User: An exposed phenylalanine stands out on one helix of the target, a recombinase family protein from Priestia. The binder is a 63-residue minibinder.

Target sequence: MIIGYTRPYSEDENLDKQLQALQPFNCDKIYHEKTNSIKKRVEFDEMVASLQPGDTVVVYKFYCIADSTRHLIELIEYFSDNHVHFVSILDDVDTSTEQGKTFFSTIKRIGEFQHDVISERTKAGLQEAKSKGKSGGRPKKPDYNVHRALDMYWSKNYTIAQITEATGISKTTLYRYLDN

Starting binder: MTLEELLSEFRRYSEAQFNGLKNMFEMDVRDLEENMDEDDPEERARYEFSREVFESMKEIAAE

Predicted structure:
Amino acid sequence: MIIGYTRPYSEDENLDKQLQALQPFNCDKIYHEKTNSIKKRVEFDEMVASLQPGDTVVVYKFYCIADSTRHLIELIEYFSDNHVHFVSILDDVDTSTEQGKTFFSTIKRIGEFQHDVISERTKAGLQEAKSKGKSGGRPKKPDYNVHRALDMYWSKNYTIAQITEATGISKTTLYRYLDN
Amino acid sequence: MTLEELLSEFRRYSEAQFNGLKNMFEMDVRDLEENMDEDDPEERARYEFSREVFESMKEIAAE
Repeated sequence: MIIGYTRPYSEDENLDKQLQALQPFNCDKIYHEKTNSIKKRVEFDEMVASLQPGDTVVVYKFYCIADSTRHLIELIEYFSDNHVHFVSILDDVDTSTEQGKTFFSTIKRIGEFQHDVISERTKAGLQEAKSKGKSGGRPKKPDYNVHRALDMYWSKNYTIAQITEATGISKTTLYRYLDN
Repeated sequence: MTLEELLSEFRRYSEAQFNGLKNMFEMDVRDLEENMDEDDPEERARYEFSREVFESMKEIAAE
């Protein structure tokens, strides 16, 4: 099936630009978020749960579906692993083409590099904070991935491993927010 | 992989693909500038990485 996904953002709150760009694809279904709320991505979750091998997901731009580079990379890996084709219209991405497959192969390598660099710098930062005698701080303002992780946890439809894989939120971080 | 290798990969993308990724790194930077806990080493590391990549991509775009 060809599946469209849209959500409001500051330059297209009515979804008019997104729906116009989706028209040539003749989507079998279009998931429409009602708000740009991190807590209320119900349509996204329903779309992901419905995906089957050979399906195509079509969006207007990367930021219509992904909230961070990490989220985008994880979505691309998820689609690739599940044999779902991905199209981002204005970003010139179509994973069913050879150029699009090459783009996504490179994205997986970039994701590994990003993970390694952040992990290495995080370890250095933890050592620095420990040597300065800092204790754990207050709960910080949650980002989108933390909200997604909490929603997945309370839905009771996902394991902790699935949550951490999908959101990039560590088990330790997830439990820290749950203890609030 | 090194940052130079990453940027070399980005140079081979189409203009639309490059700008799409640059916009995503910009979004990371702006979100972390607004919401980052300066005392969280992971968030600092994410900010530093995204800022370095975004600034380098802006330089490439200006060439």

How does the binder meet that phenylalanine?

Reply: Binder M1, L6 and F49 surround it, at target position F113. Nothing here has been tested in the lab; all structures and effects on binding are model predictions. Each step mutates the template, the best binder so far, and the partners named for a mutated residue belong to the target.

User: Step one combines F25Q, M27V and P41Y. F25 rests on T69, M27 on Y63 and D67, and P41 on T122, G125 and L126.

Reply: It scores far below the template, and no reliable pose emerges. Disturbing both helix 2 and helix 3 may be too much, but no single mutation can be blamed.

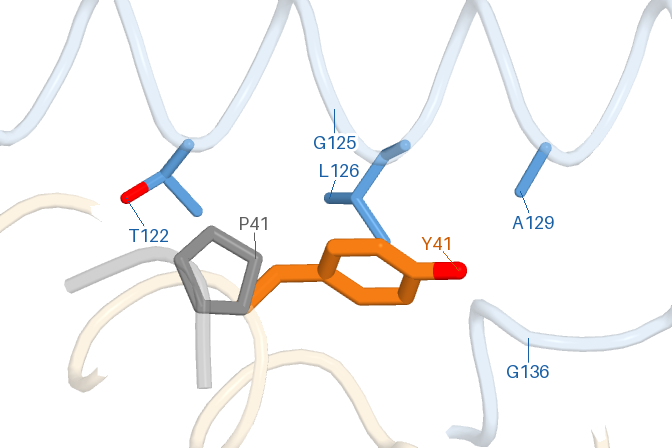
P41Y near target T122, G125 and L126, with the old side chain gray, the new one orange and target residues blue. The close-ups each come from a single predicted structure, whose polar contacts are dashed; the text goes by what most predictions agree on, which may be fewer bonds.

User: What about F49W? F49 lies against F113, Q114 and V117.

Reply: The result is level with the template. Tryptophan keeps those partners, reaches I118 and hydrogen-bonds to Q114, while binder P41 loses T122. There seems to be room for a larger ring, but little reward.

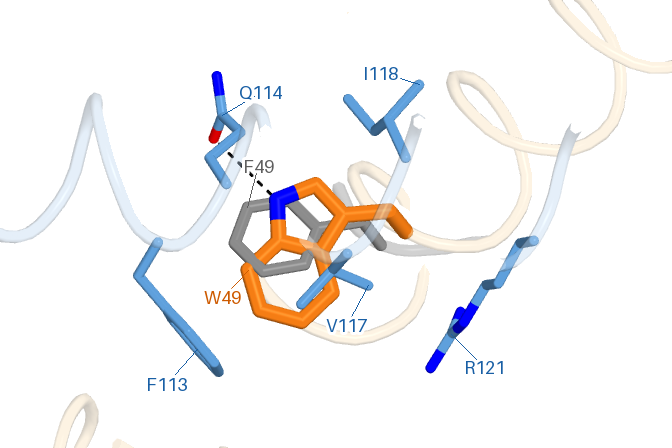
F49W beside target F113, Q114, V117 and I118.

User: And Q17K? Q17 hydrogen-bonds to the backbone of D91 and D92 and touches F103.

Reply: It ties. Lysine retains those interactions, touches V93 and forms a salt bridge with D92. Exposed charge pairs often add little, since water already solvates both partners.

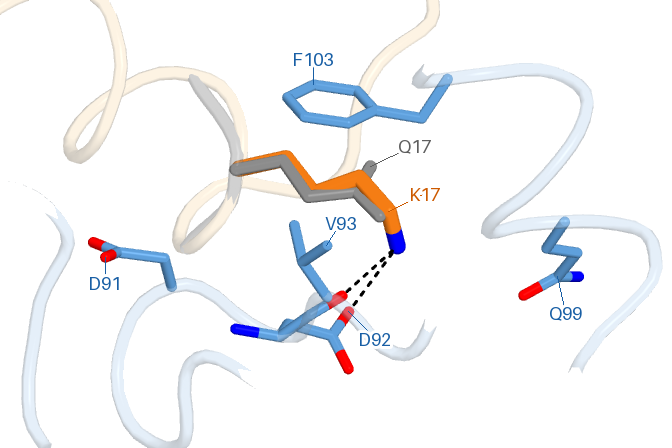
Q17K with target D91, D92, V93 and F103.

User: Next come L6F, F25H and P41M. L6 contacts I110 and F113; F25 and P41 sit as before.

Reply: Together they score below the template. F6 keeps leucine's partners, but H25 only grazes T69 and M41 lacks T122. A more polar ring at 25 or a lost proline at 41 could be responsible.

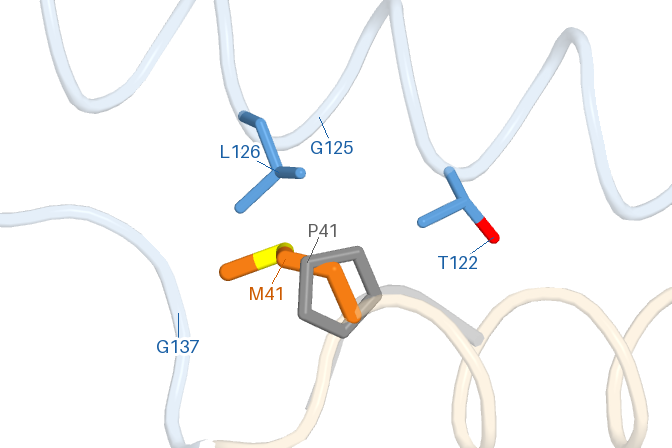
P41M near target T122, G125 and L126.

User: How about D37N, E42K and F49K? D37 brushes R138, E42 touches T122, and F49 covers F113, Q114 and V117.

Reply: This set scores below the template, and the pose shifts. N37 and K42 find no lasting partner, and K49 retains only F113. Lysine probably covers that greasy patch poorly, and added positive charge may be unwelcome near the target's arginines.

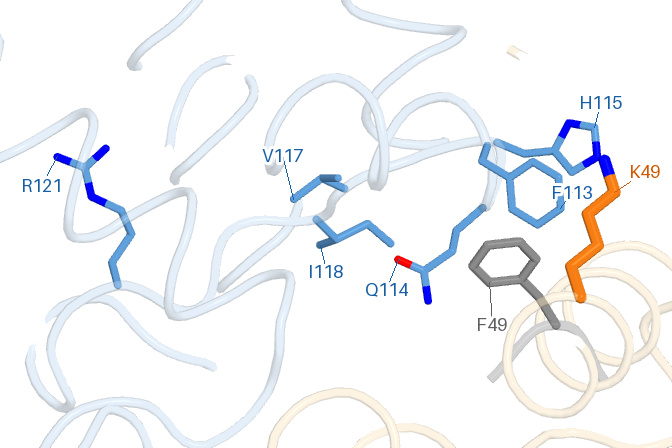
F49K beside target F113, Q114 and V117.

User: Does M1S matter? M1 leans on R109 and F113.

Reply: It makes no real difference. Serine lets go of the target, but binder L3 picks up F113 and L6 picks up R109, which may compensate.

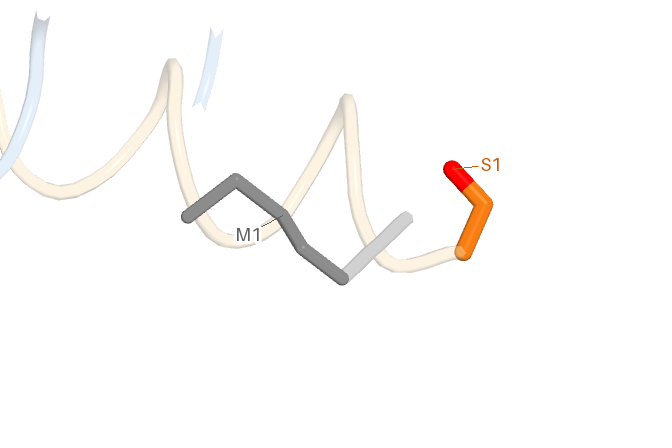
M1S, with the old binder overlaid on the new pose and no target residue near enough to draw.

User: And D28E? D28 hydrogen-bonds to both the backbone and side chain of T69.

Reply: That scores below the template. Glutamate merely skims S68, T69 and Q114, and binder M24 loses L72. The charge is unchanged, so the extra methylene likely carries the carboxylate out of hydrogen-bonding position.

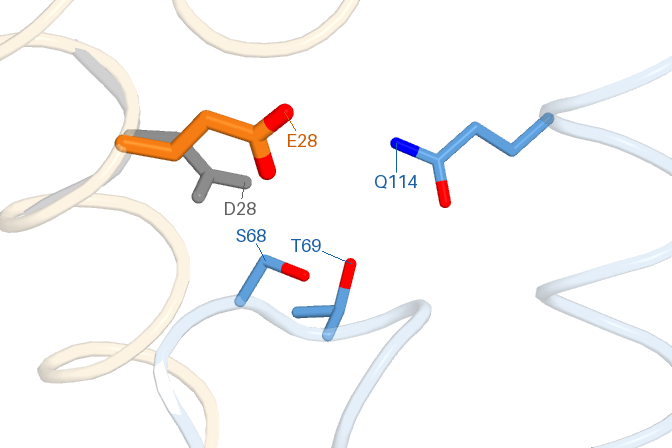
D28E near target S68, T69 and Q114.

User: Now Y13H, E42L and E48D. Y13 touches F103 and T106, E42 touches T122, and E48 forms a salt bridge with R121.

Reply: The design holds even. H13 moves to T102, L42 only brushes I118 and T122, and D48 loses the bridge. The old contacts may be dispensable, or offset by new ones such as binder F10 against F103.

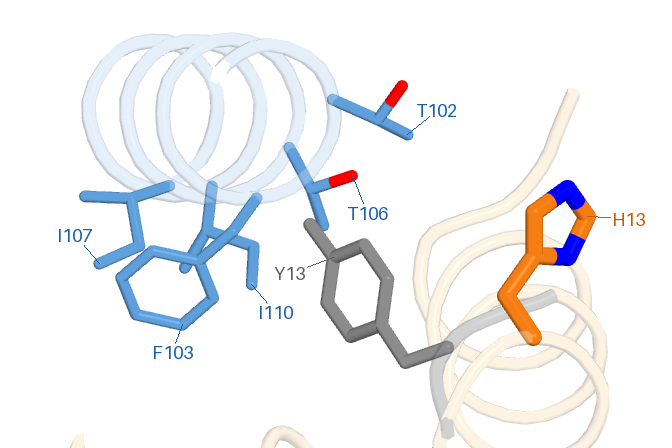
Y13H with target T102, F103 and T106.

User: What does Y13M do in that spot against F103 and T106?

Reply: It scores above the template and replaces it. Methionine keeps F103 but not T106, and binder N23 gains Y63. A flexible, nonpolar chain may fit here better than either ring, though the contacts alone don't explain the gain.

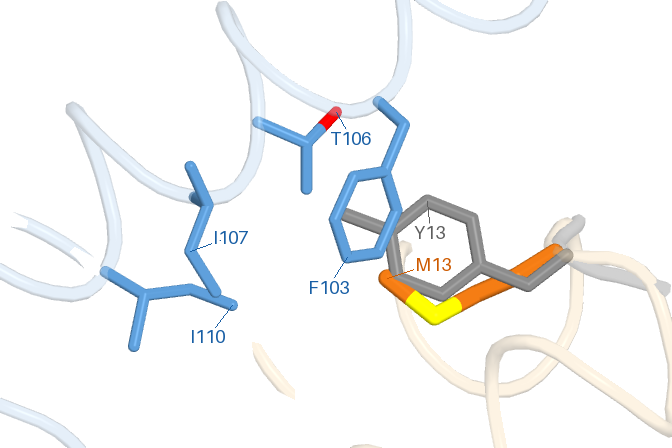
Y13M beside target F103 and T106.

User: Then E9F, E43D and R46Y? E9 touches T106, E43 has no stable partner, and R46 lies on I118, near the like-charged R70.

Reply: They finish level, so the template stays. F9 meets T106 and R109, D43 remains free, and Y46 rests against R70 and I118. Removing the likely repulsion brings no net gain in this combination.

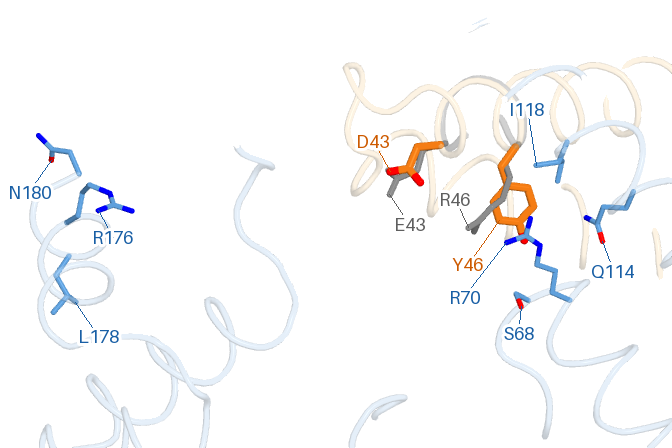
R46Y and E43D, with target R70, I118 and R176.

User: What of L3Y, A16G and E42Y? L3 grazes F113, A16 touches D91, and E42 touches T122.

Reply: The trio scores above the template, and all three carry forward. Y3 settles against F113, Y42 contacts I118 and hydrogen-bonds to R70, and G16 just skims L90, D91 and D92. The tyrosines plausibly cover more nonpolar surface, but the credit cannot be divided.

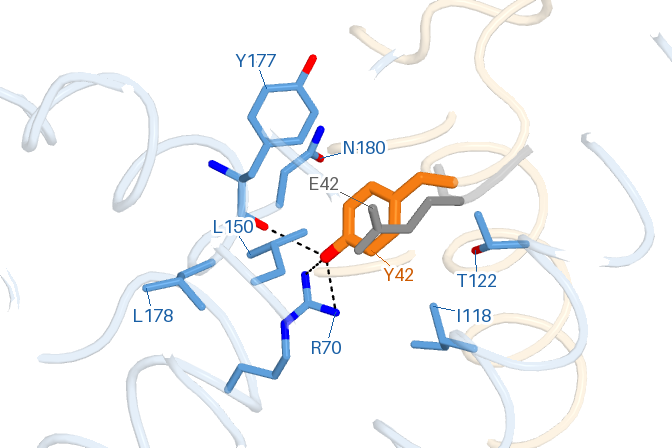
E42Y near target R70, I118 and T122.

User: Next are L21T, R46K and F49L. L21 contacts F103 and I107, R46 contacts I118, and F49 now spans F113, Q114, V117 and I118.

Reply: The score is essentially unchanged. T21 makes only faint contact, K46 keeps I118, and L49 keeps all of phenylalanine's partners. Position 49 appears to need hydrophobic bulk, though not necessarily a ring.

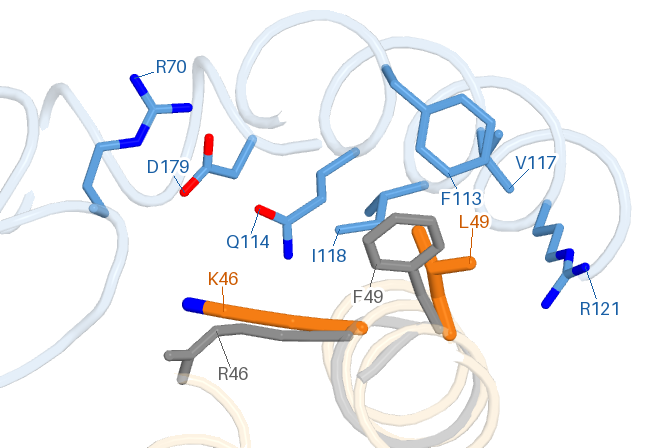
F49L and R46K, with target R70, F113, V117 and I118.

User: And M1I? M1 currently reaches R109, I110 and F113.

Reply: Isoleucine scores below the template. It keeps R109 and F113 but misses I110. Since serine was tolerated on an earlier template, lost contact may not be the whole story; a branched side chain could fit awkwardly here.

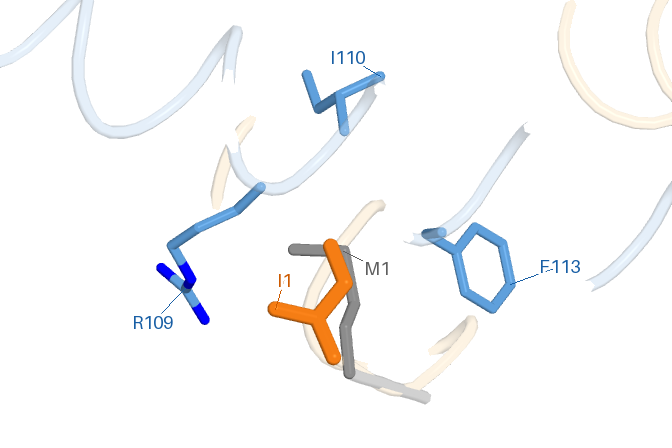
M1I beside target R109, I110 and F113.

User: Consider E5D, L21A and D28S. E5 brushes R109, L21 touches F103 and I107, and D28 sits against S68 while hydrogen-bonding to T69.

Reply: Their combination scores below the template. D5 and S28 hold no partner, and A21 barely reaches I107. Losing the T69 hydrogen bonds is a likely cause, as with D28E, although the other mutations may contribute.

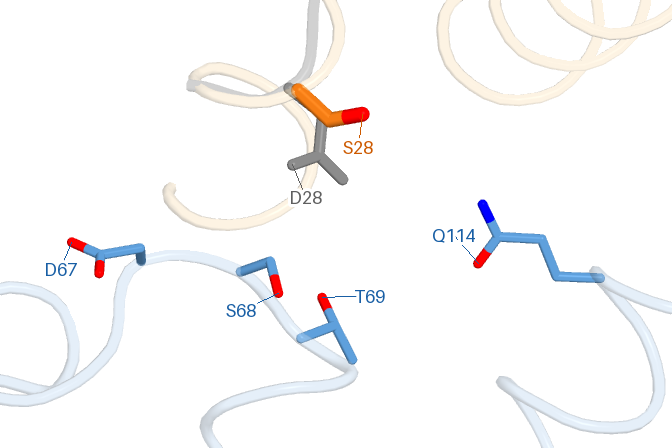
D28S near target S68 and T69.

User: What about L6V, R46A and F49Y? L6 touches I110 and F113, R46 lies on I118 near R70, and F49 spans F113, Q114, V117 and I118.

Reply: This scores above the template and takes its place. V6 keeps leucine's partners, A46 keeps I118, and Y49 covers F113, Q114 and V117. Binder F10 gains I110, and M13 regains F103. Smaller side chains may let the helices seat better. Charge relief near R70 could help too, but the set containing R46Y only tied.

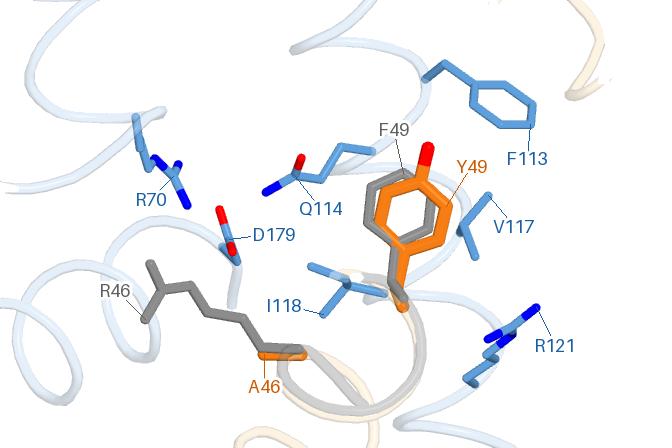
F49Y and R46A, with target R70, F113, V117 and I118.

User: And M1Y, S14K and G16A? M1 touches R109, I110 and F113, S14 hydrogen-bonds to D92, and G16 skims L90, D91 and D92.

Reply: The design scores far below the template. Y1 keeps methionine's partners, K14 forms a salt bridge with D92 and touches Q99, and A16 meets D91. Binder E9 loses its bridge to R109, but the contacts don't account for so large a drop.

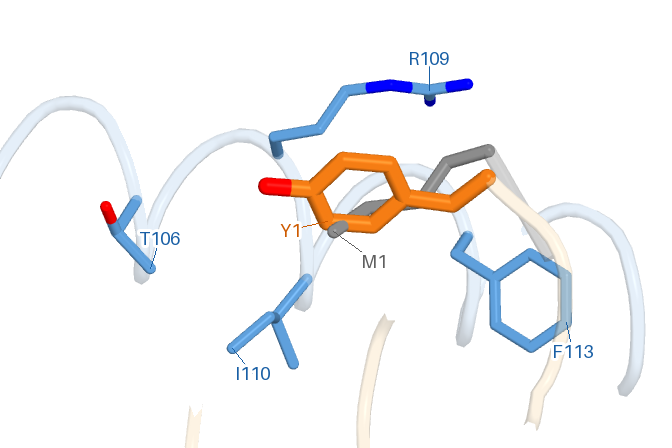
M1Y beside target R109, I110 and F113.

User: Which design is best overall?

Reply: The one carrying L3Y, L6V, Y13M, A16G, E42Y, R46A and F49Y. It scores far above the start, with a confidently predicted interface.

Final binder: MTYEEVLSEFRRMSEGQFNGLKNMFEMDVRDLEENMDEDDPYERAAYEYSREVFESMKEIAAE

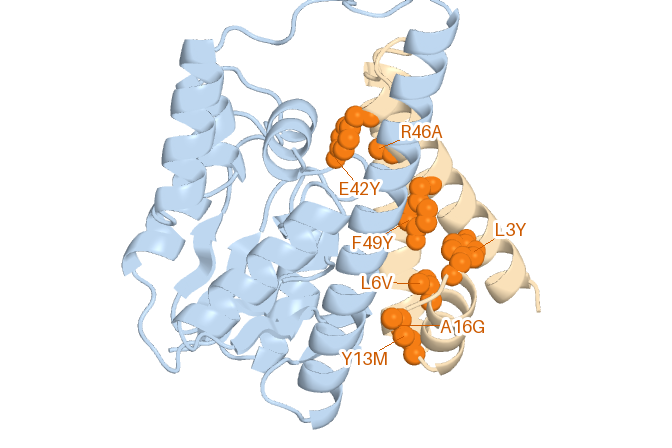
The whole final complex, with the target pale blue, the binder pale orange and side chains that differ from the start as orange spheres.

User: So what does this target want from a binder?

Reply: The predictions favor nonpolar cover over target I110, F113, V117 and I118, supplied by binder Y3, V6, F10, Y42, A46 and Y49. Position 49 accepts rings or leucine, and methionine is preferred at 13, beside target F103.

On binder helix 2, the clearest preference is aspartate at 28, hydrogen-bonded to target T69. Binder M24 lies among target F62, Y63 and L72, and Q17 holds the backbone of target D91 and D92, though neither is shown to be essential. Around the edge, binder E9, D37, D40 and E52 pair with target arginines.

The predictions argue against changing the length of binder residue 28 or putting isoleucine at 1. Less certainly, because these come in groups, they disfavor lysines at 42 and 49, and replacing F25 and P41. New salt bridges to target D92 bring no predicted benefit in the designs tried.